# Substitutions in a nanobody against the PX domain of human PX domain-containing protein 1

The target is the PX domain of human PX domain-containing protein 1. The site spans strands and an adjoining helical surface, mixing hydrophobic side chains with charges of both signs.

Target sequence: MASAVFEGTSLVNMFVRGCWVNGIRRLIVSRRGDEEEFFEIRTEWSDRSVLYLHRSLADLGRLWQRLRDAFPEDRSELAQGPLRQGLVAIKEAHDIETRLNEVEKLLKTIISMPCKYSRSEVVLTFFERSPLDQ

Starting nanobody (VHH): EVQLLESGGGEVQPGGSLRLSCAASGFTFSRSWMSWYRQAPGKQREWVSTIDGEGGTKYAESVKGRFTISRDNAKNTLYLQMSSLRAEDTAVYYCARLYDLSDPPDPSEYAVWGQGTLVTVKP

Computed backbone of the complex, before any changes:
Amino acid sequence: MASAVFEGTSLVNMFVRGCWVNGIRRLIVSRRGDEEEFFEIRTEWSDRSVLYLHRSLADLGRLWQRLRDAFPEDRSELAQGPLRQGLVAIKEAHDIETRLNEVEKLLKTIISMPCKYSRSEVVLTFFERSPLDQ
Amino acid sequence: EVQLLESGGGEVQPGGSLRLSCAASGFTFSRSWMSWYRQAPGKQREWVSTIDGEGGTKYAESVKGRFTISRDNAKNTLYLQMSSLRAEDTAVYYCARLYDLSDPPDPSEYAVWGQGTLVTVKP
Repeated sequence: MASAVFEGTSLVNMFVRGCWVNGIRRLIVSRRGDEEEFFEIRTEWSDRSVLYLHRSLADLGRLWQRLRDAFPEDRSELAQGPLRQGLVAIKEAHDIETRLNEVEKLLKTIISMPCKYSRSEVVLTFFERSPLDQ
Repeated sequence: EVQLLESGGGEVQPGGSLRLSCAASGFTFSRSWMSWYRQAPGKQREWVSTIDGEGGTKYAESVKGRFTISRDNAKNTLYLQMSSLRAEDTAVYYCARLYDLSDPPDPSEYAVWGQGTLVTVKP
């Protein structure tokens, strides 16, 4: 599905055109003062709107899991592909510059996948505004 | 390896001007968030100005209207144009590659620093 078609109550031709990682933000996530790291992701959509999203490493792992669950016929191929390799590279990075480059590379890989995946509800929902993105 | 080298510091009279430069290498400069910080003798390092990857700029209140941050992506160089200098502006000025975008940022963890350039505004 590569183009917008107006069908009934909505017009949809939305996909992610590009993204990059600006940096990190540390937010307090518990009353004890525990912090969690979020990547700040600048996301440009096909209508040229720009969103600044905050997603954790755990969110990236969940995206990979949800993508595999949404396409069970491709699960084995997805489980052994570049997305797993990207998640490992992020976890193993030894400095912040490398880690952010690997996050950006993973996200660019996701949006460059065949439209079956890159424009799926799973991927588009990941790149939409959420409560943490205010 | 990320490397930052500041230059352009020196002595100046009150009301004078200086332009600081920071040569950058080892990363994709054009998209990077870059900052100037300064540290006066006996004080903590303080934020001066930030330029984001899209050219957006922010300034500390104490320098707003007097300092201008800019970048030249073709030369991988960050600049700080300082005008209307005051004795309070005397400090070592540091170029920084910022990774921590929290407000306020914590420069002790996720920044890469240059060695600094001294600016002295005569009393």

Every structure and binding effect described here is computed, not measured. Numbering is sequential along each chain and follows no antibody scheme.

At the start, the binder's CDR3 makes backbone hydrogen bonds with target Ile24 and reaches across to the helical surface. CDR1 lies against target Trp20, and CDR2 meets target Arg42 and Tyr52. Each trial modifies the incumbent, meaning the best design so far, and is compared with it.

## Trial 1: Asp100 to Leu and Ala111 to Ser

In CDR3, Asp100 only grazes target Ile24, and Ala111 has no stable contact. The double variant is a poorer predicted binder and is dropped.

The leucine rests against target Ile24, Arg25 and Arg26, but two salt bridges disappear: binder Arg31 to target Glu104, and binder Glu54 to target Arg42. Those losses may outweigh the added packing, though neither substitution can be blamed alone.

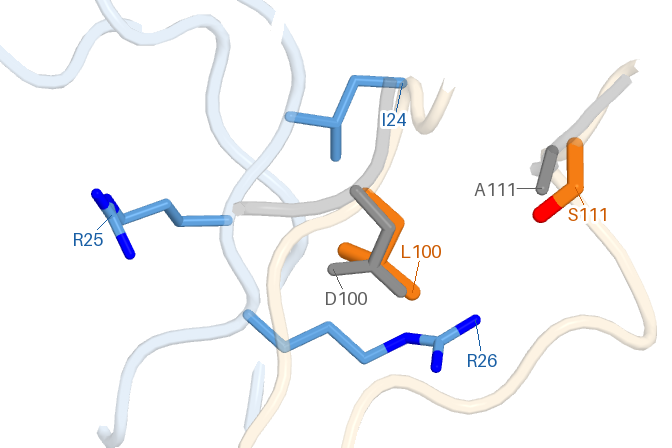
Asp100 to Leu and Ala111 to Ser, with old side chains gray, new ones orange, and target Ile24, Arg25 and Arg26 blue. Each close-up shows one of several predicted models, with close polar atoms joined by dashes; some don't hold up in repeat predictions, and the text doesn't count them.

## Trial 2: Tyr99 to Ala

Tyr99 in CDR3 packs against target Ile96, Glu97 and Leu100, hydrogen-bonds to Glu97, and pairs its backbone with that of Ile24. Alanine scores far below the incumbent.

No reliable bound arrangement emerges. A methyl group presumably cannot replace a ring that spans the gap from strand to helix.

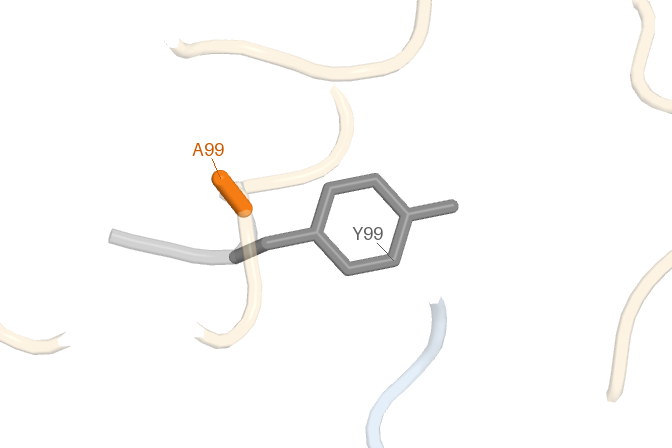
Tyr99 to Ala, with the old binder superimposed on the new pose.

## Trial 3: Ser32 to Ala and Ala111 to Ser

Neither Ser32 in CDR1 nor Ala111 in CDR3 touches the target consistently. This variant is a better predicted binder and becomes the incumbent.

The new residues make no lasting contact either, so the interface does not explain the gain, and this trial cannot divide the credit.

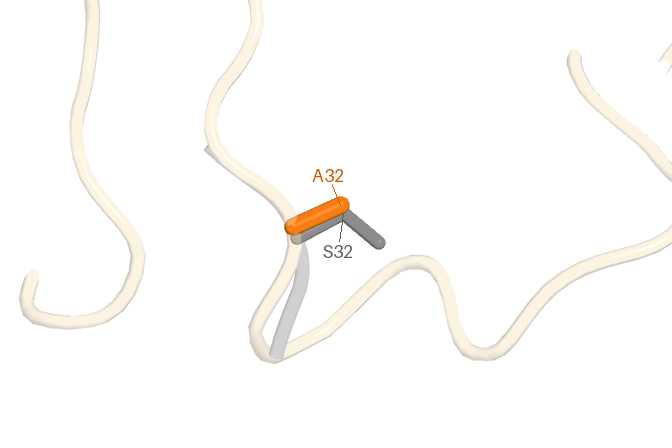
Close-up of Ser32 to Ala.

## Trial 4: Tyr99 to Phe

This substitution removes the hydroxyl from binder Tyr99, which hydrogen-bonds to target Glu97. The result is a far poorer predicted binder.

Phenylalanine keeps the helix packing and the backbone bond to target Ile24, but not the bond to Glu97. Other losses include the salt bridge from binder Arg31 to target Glu104. The ring alone seems insufficient, probably because the target's carboxylate favors a donor beside it.

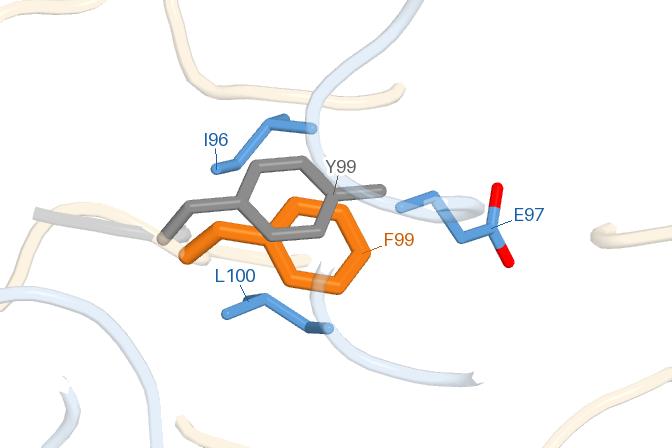
Tyr99 to Phe beside target Ile96, Glu97 and Leu100.

## Trial 5: Glu54 to His

Glu54 in CDR2 lies against target Arg42, forms a salt bridge with it, and hydrogen-bonds to target Tyr52. Histidine scores about level with the incumbent, so glutamate stays.

Histidine packs against Arg42 and hydrogen-bonds to it, while CDR3 gains contacts with target Ile24 and Arg26. Together these may compensate for the missing charge pair.

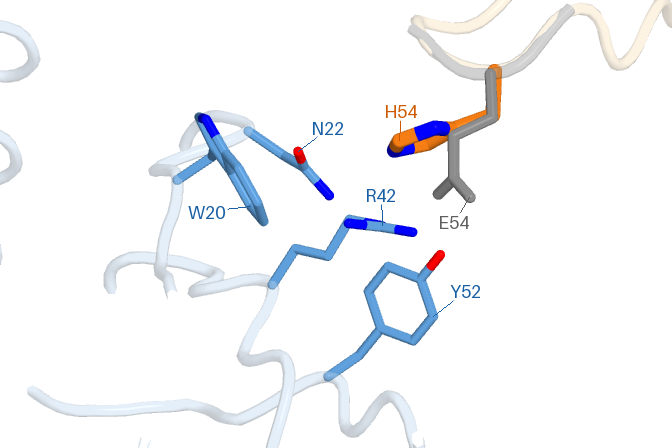
Glu54 to His with target Trp20, Asn22, Arg42 and Tyr52.

## Trial 6: Glu54 to Asp

Here the binder's acid facing target Arg42 and Tyr52 is shortened by one methylene. The variant scores slightly below the incumbent.

Aspartate preserves the salt bridge and hydrogen bond but no longer packs against Arg42, which could account for the small cost.

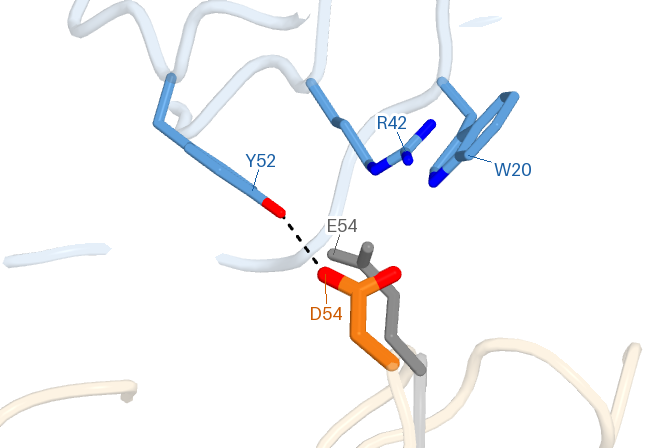
Glu54 to Asp with target Trp20, Arg42 and Tyr52.

## Trial 7: Arg31 to Trp and Glu109 to Tyr

Arg31 in CDR1 rests on target Trp20 and pairs with Glu104, close to the like charge of Lys108. Glu109 in CDR3 has no persistent contact in this incumbent. Together the substitutions give a poorer predicted binder.

The tryptophan lies against target Trp20 and Arg42, the tyrosine finds no partner, and binder Glu54 loses its hold on target Arg42 and Tyr52. The bulky indole may displace Glu54, but its effect is not isolated.

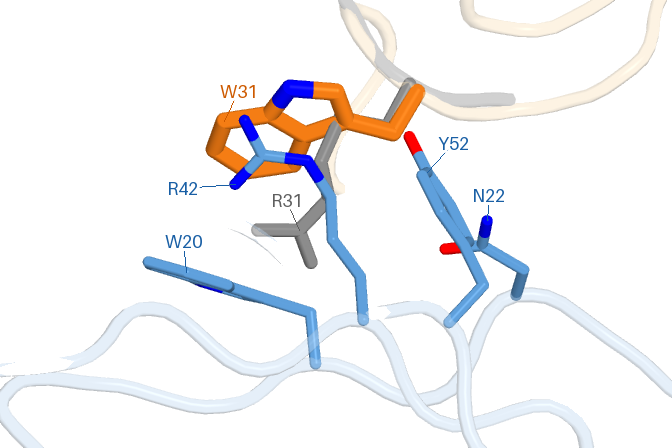
Arg31 to Trp near target Trp20, Asn22, Arg42 and Tyr52, with the old binder overlaid on the new pose.

## Trial 8: Glu54 to Arg

This reverses the charge of the binder residue that engages target Arg42 and Tyr52. It scores below the incumbent.

Arginine still packs against Arg42, but the salt bridge and hydrogen bond are gone. Since largely neutral histidine is tolerated, repulsion between the two positive charges is the likely problem.

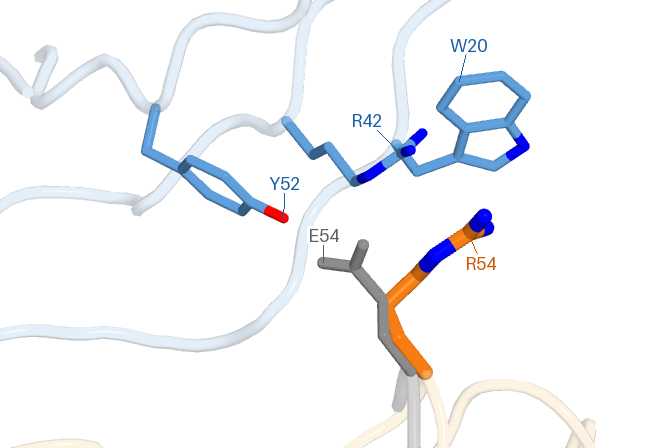
Glu54 to Arg with target Trp20, Arg42 and Tyr52.

## Trial 9: Trp33 to Asp

Trp33 in CDR1 only brushes target Asn22, Arg25 and Glu40. With aspartate there, the nanobody is a far poorer predicted binder.

Its placement on the target is too uncertain to read contacts from. One possibility is that a carboxylate is costly near target Glu40, particularly if partly shielded from water.

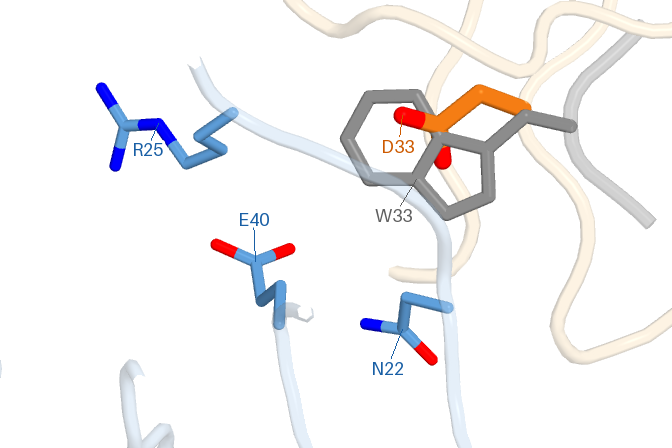
Trp33 to Asp near target Asn22, Arg25 and Glu40.

## Trial 10: Ser102 to Asp

Ser102 in CDR3 makes marginal contact with target Arg25. Aspartate leaves predicted binding essentially unchanged and is not kept.

It forms a salt bridge with target Arg26, while binder Arg31 loses its bridge to target Glu104. Gains and losses across the interface may simply cancel.

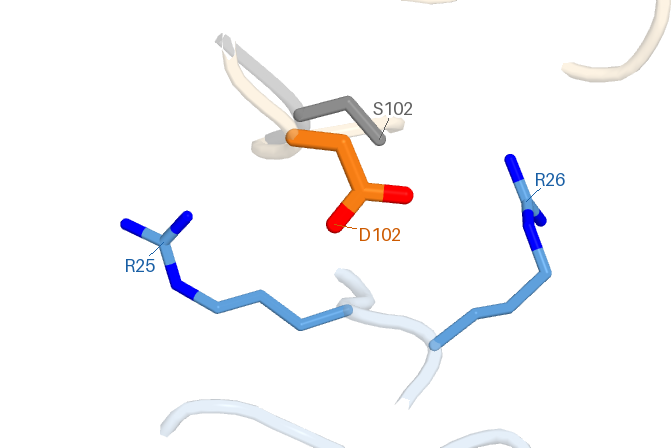
Ser102 to Asp beside target Arg25 and Arg26.

## Trial 11: Asp100 to Leu

In the current incumbent, binder Asp100 forms a salt bridge with target Arg26. Leucine scores slightly above it and is carried forward.

The leucine packs against target Ile24 and Arg26, and binder Leu101 also settles onto Ile24. Nonpolar contact plausibly repays the lost charge pair. This design differs from that of trial 1 only by binder Ala32, which suggests that the alanine helps, at least in this background.

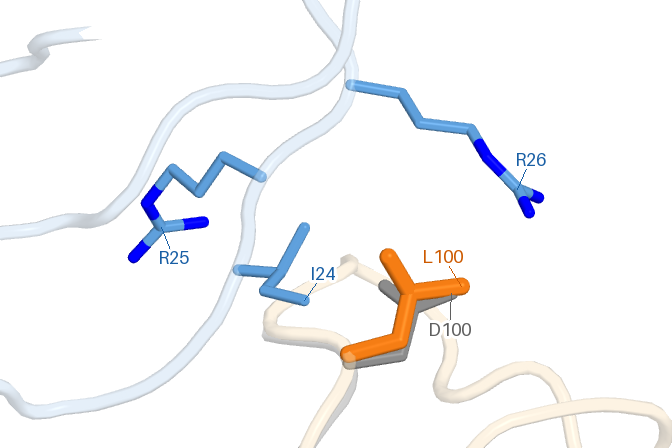
Asp100 to Leu with target Ile24, Arg25 and Arg26.

## Trial 12: Leu100 to Gly

Glycine removes the binder side chain now lying on target Ile24 and Arg26. The two designs score about the same, and leucine stays.

Glycine hardly reaches Ile24, while contacts rearrange elsewhere, including a new hydrogen bond from binder Tyr110 to target Arg26. Leucine's packing therefore looks dispensable, and its small advantage may owe as much to removing aspartate.

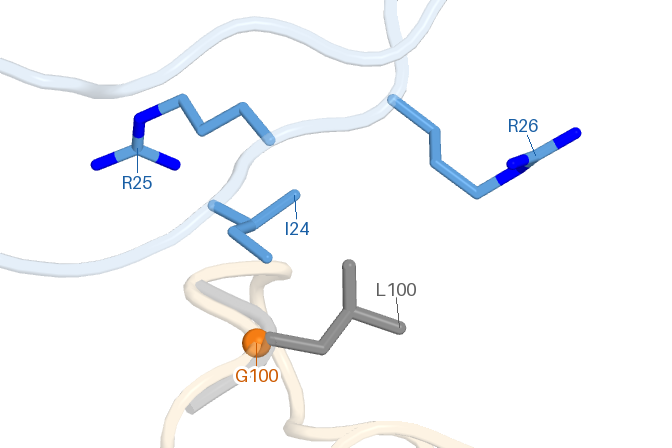
Binder Leu100 to Gly with target Ile24, Arg25 and Arg26.

## Trial 13: Tyr99 to Phe

Binder Tyr99 still packs against the helix and hydrogen-bonds to target Glu97, now with leucine as its neighbor. Phenylalanine scores far below the incumbent.

The ring packing and backbone bond survive, but the pose moves and binder Glu54 loses its salt bridge to target Arg42. A large penalty in two backgrounds strengthens the inference that the hydroxyl helps position the binder.

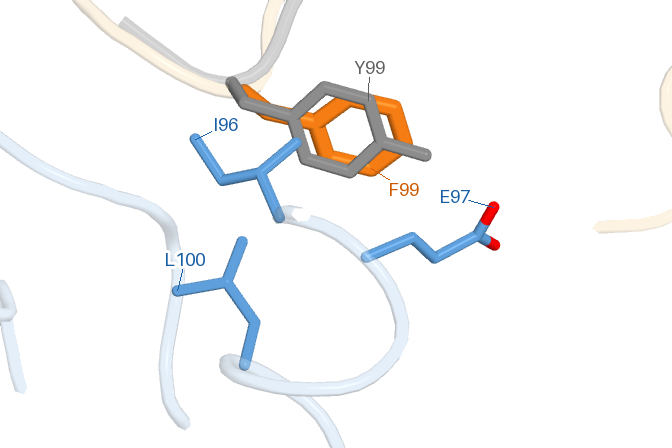
Tyr99 to Phe with target Ile96, Glu97 and Leu100.

## Trial 14: Gly53 to Ser and Glu54 to Asp

In CDR2, Gly53 has no regular partner, while Glu54 bonds with target Arg42 and Tyr52. The pair scores on a par with the incumbent and is not adopted.

Aspartate keeps both interactions, and serine adds a hydrogen bond to target Asn22. That bond might offset the shorter acid, although serine is not tested alone.

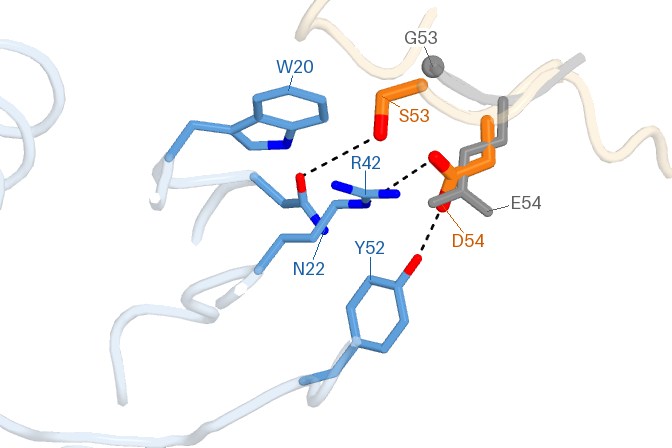
Gly53 to Ser and Glu54 to Asp with target Trp20, Asn22, Arg42 and Tyr52.

## Trial 15: Arg31 to Glu and Tyr110 to Phe

Binder Arg31 lies on target Trp20. Tyr110 in CDR3 contacts target Ile24, Glu37 and Ile96, with a hydrogen bond to Glu37. Changing both yields a far poorer predicted binder.

There is no trustworthy pose to inspect. The new glutamate could be repelled by target Glu104, but a contribution from the phenylalanine cannot be excluded.

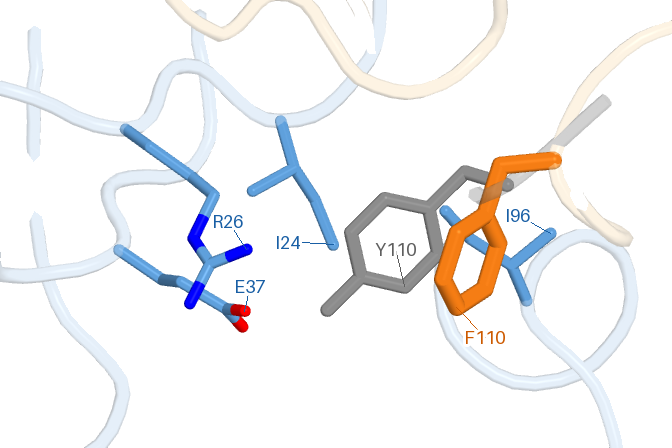
Tyr110 to Phe with target Ile24, Arg26, Glu37 and Ile96.

## Trial 16: Trp33 to Pro and Ser102 to Gly

Binder Trp33 and Ser102 each just skim target Arg25. The variant is a comparable predicted binder, and the incumbent stands.

Proline lightly touches target Asn22 and glycine grazes Arg25, to which binder Leu101 loses a backbone hydrogen bond. The indole appears unnecessary here, so trial 9 more likely reflects adding aspartate than removing tryptophan.

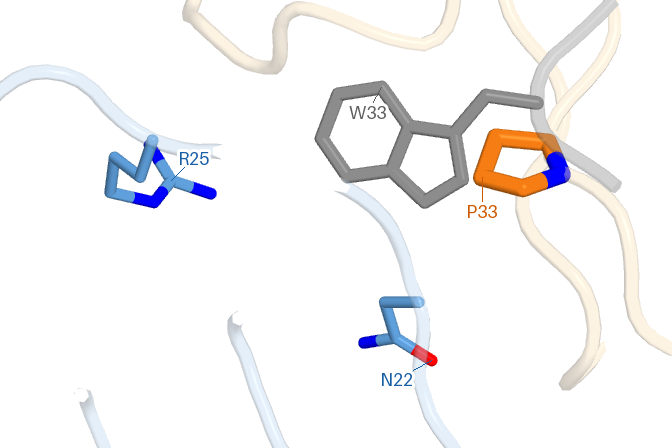
Trp33 to Pro near target Asn22 and Arg25.

## Trial 17: Tyr110 to Asn

Binder Tyr110 covers target Ile24, Glu37 and Ile96 and hydrogen-bonds to Glu37. The smaller asparagine scores above the incumbent, and this design takes over.

Asparagine has no sustained target contact, while binder Trp33 gains packing against target Asn22 and binder Leu101 loses it against Ile24. These contacts do not explain the improvement. Perhaps the loop sits more comfortably without the ring.

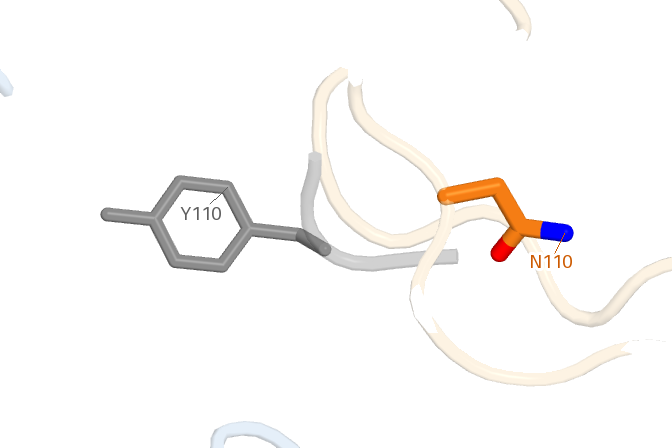
Tyr110 to Asn, with the old binder superimposed on the new pose.

## Trial 18: Glu54 to Asp

Binder Glu54 now packs against target Trp20 as well as Arg42, alongside its bonds to Arg42 and Tyr52. Aspartate makes a poorer predicted binder.

Both polar interactions remain, but the packing goes, as do contacts from binder Arg31 to target Trp20 and from binder Val2 and Phe27 to target Glu97. Glutamate's length seems to matter more when it has more packing to lose.

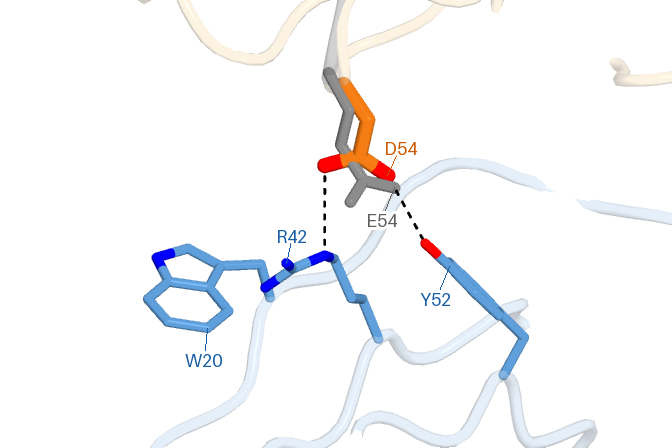
Glu54 to Asp beside target Trp20, Arg42 and Tyr52.

## Trial 19: Asp52 to Asn

Asp52 in CDR2 has no steady partner on the target. Its neutral counterpart scores roughly even with the incumbent and is not retained.

Asparagine likewise stays out of contact, so this charge probably matters little. Binder Arg31 loses its salt bridge to target Glu104 without evident cost.

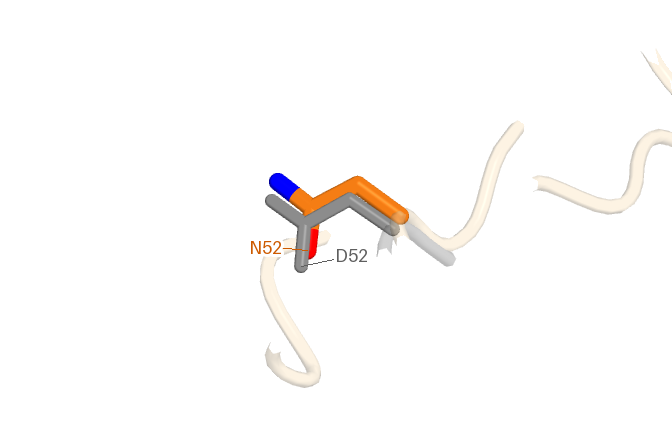
Close-up of Asp52 to Asn.

## The resulting design

The best design comes from trial 17 and carries Ser32 to Ala, Asp100 to Leu, Tyr110 to Asn and Ala111 to Ser. It is a far better predicted binder than the start, with a confidently modelled interface.

Final sequence: EVQLLESGGGEVQPGGSLRLSCAASGFTFSRAWMSWYRQAPGKQREWVSTIDGEGGTKYAESVKGRFTISRDNAKNTLYLQMSSLRAEDTAVYYCARLYLLSDPPDPSENSVWGQGTLVTVKP

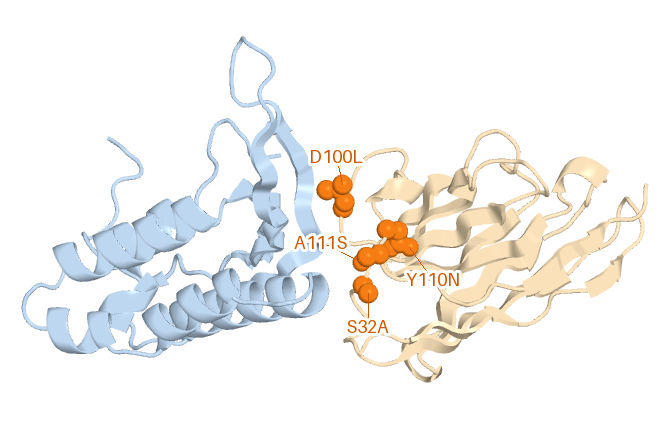
The final complex, with the target pale blue, the binder pale orange, and side chains that differ from the start as orange spheres.

## What this target wants from a binder

The predictions most clearly favor tyrosine at binder position 99, with its ring against target Ile96, Glu97 and Leu100 and its hydroxyl bonded to Glu97. Binder Tyr99 and Leu101 both pair with the backbone of target Ile24. Leu101 also packs widely across the strands, although it is never varied, nor is binder Arg97, which pairs with target Glu97.

At binder position 54, glutamate suits target Arg42 and Tyr52 in both charge and reach. Histidine is tolerated, aspartate at best breaks even, and arginine is disfavored. Binder Arg31, on target Trp20, looks worth keeping, though it is only replaced in paired substitutions.

Elsewhere in the binder, the predictions favor Ala32 with Ser111, and asparagine over tyrosine at 110. With Ala32 present, leucine at 100 slightly outscores aspartate, and glycine does about as well as leucine. Extra contacts alone are thus a weak guide. The changes to avoid most, by these predictions, are removing the ring or hydroxyl of Tyr99, placing aspartate at 33, and combining glutamate at 31 with phenylalanine at 110.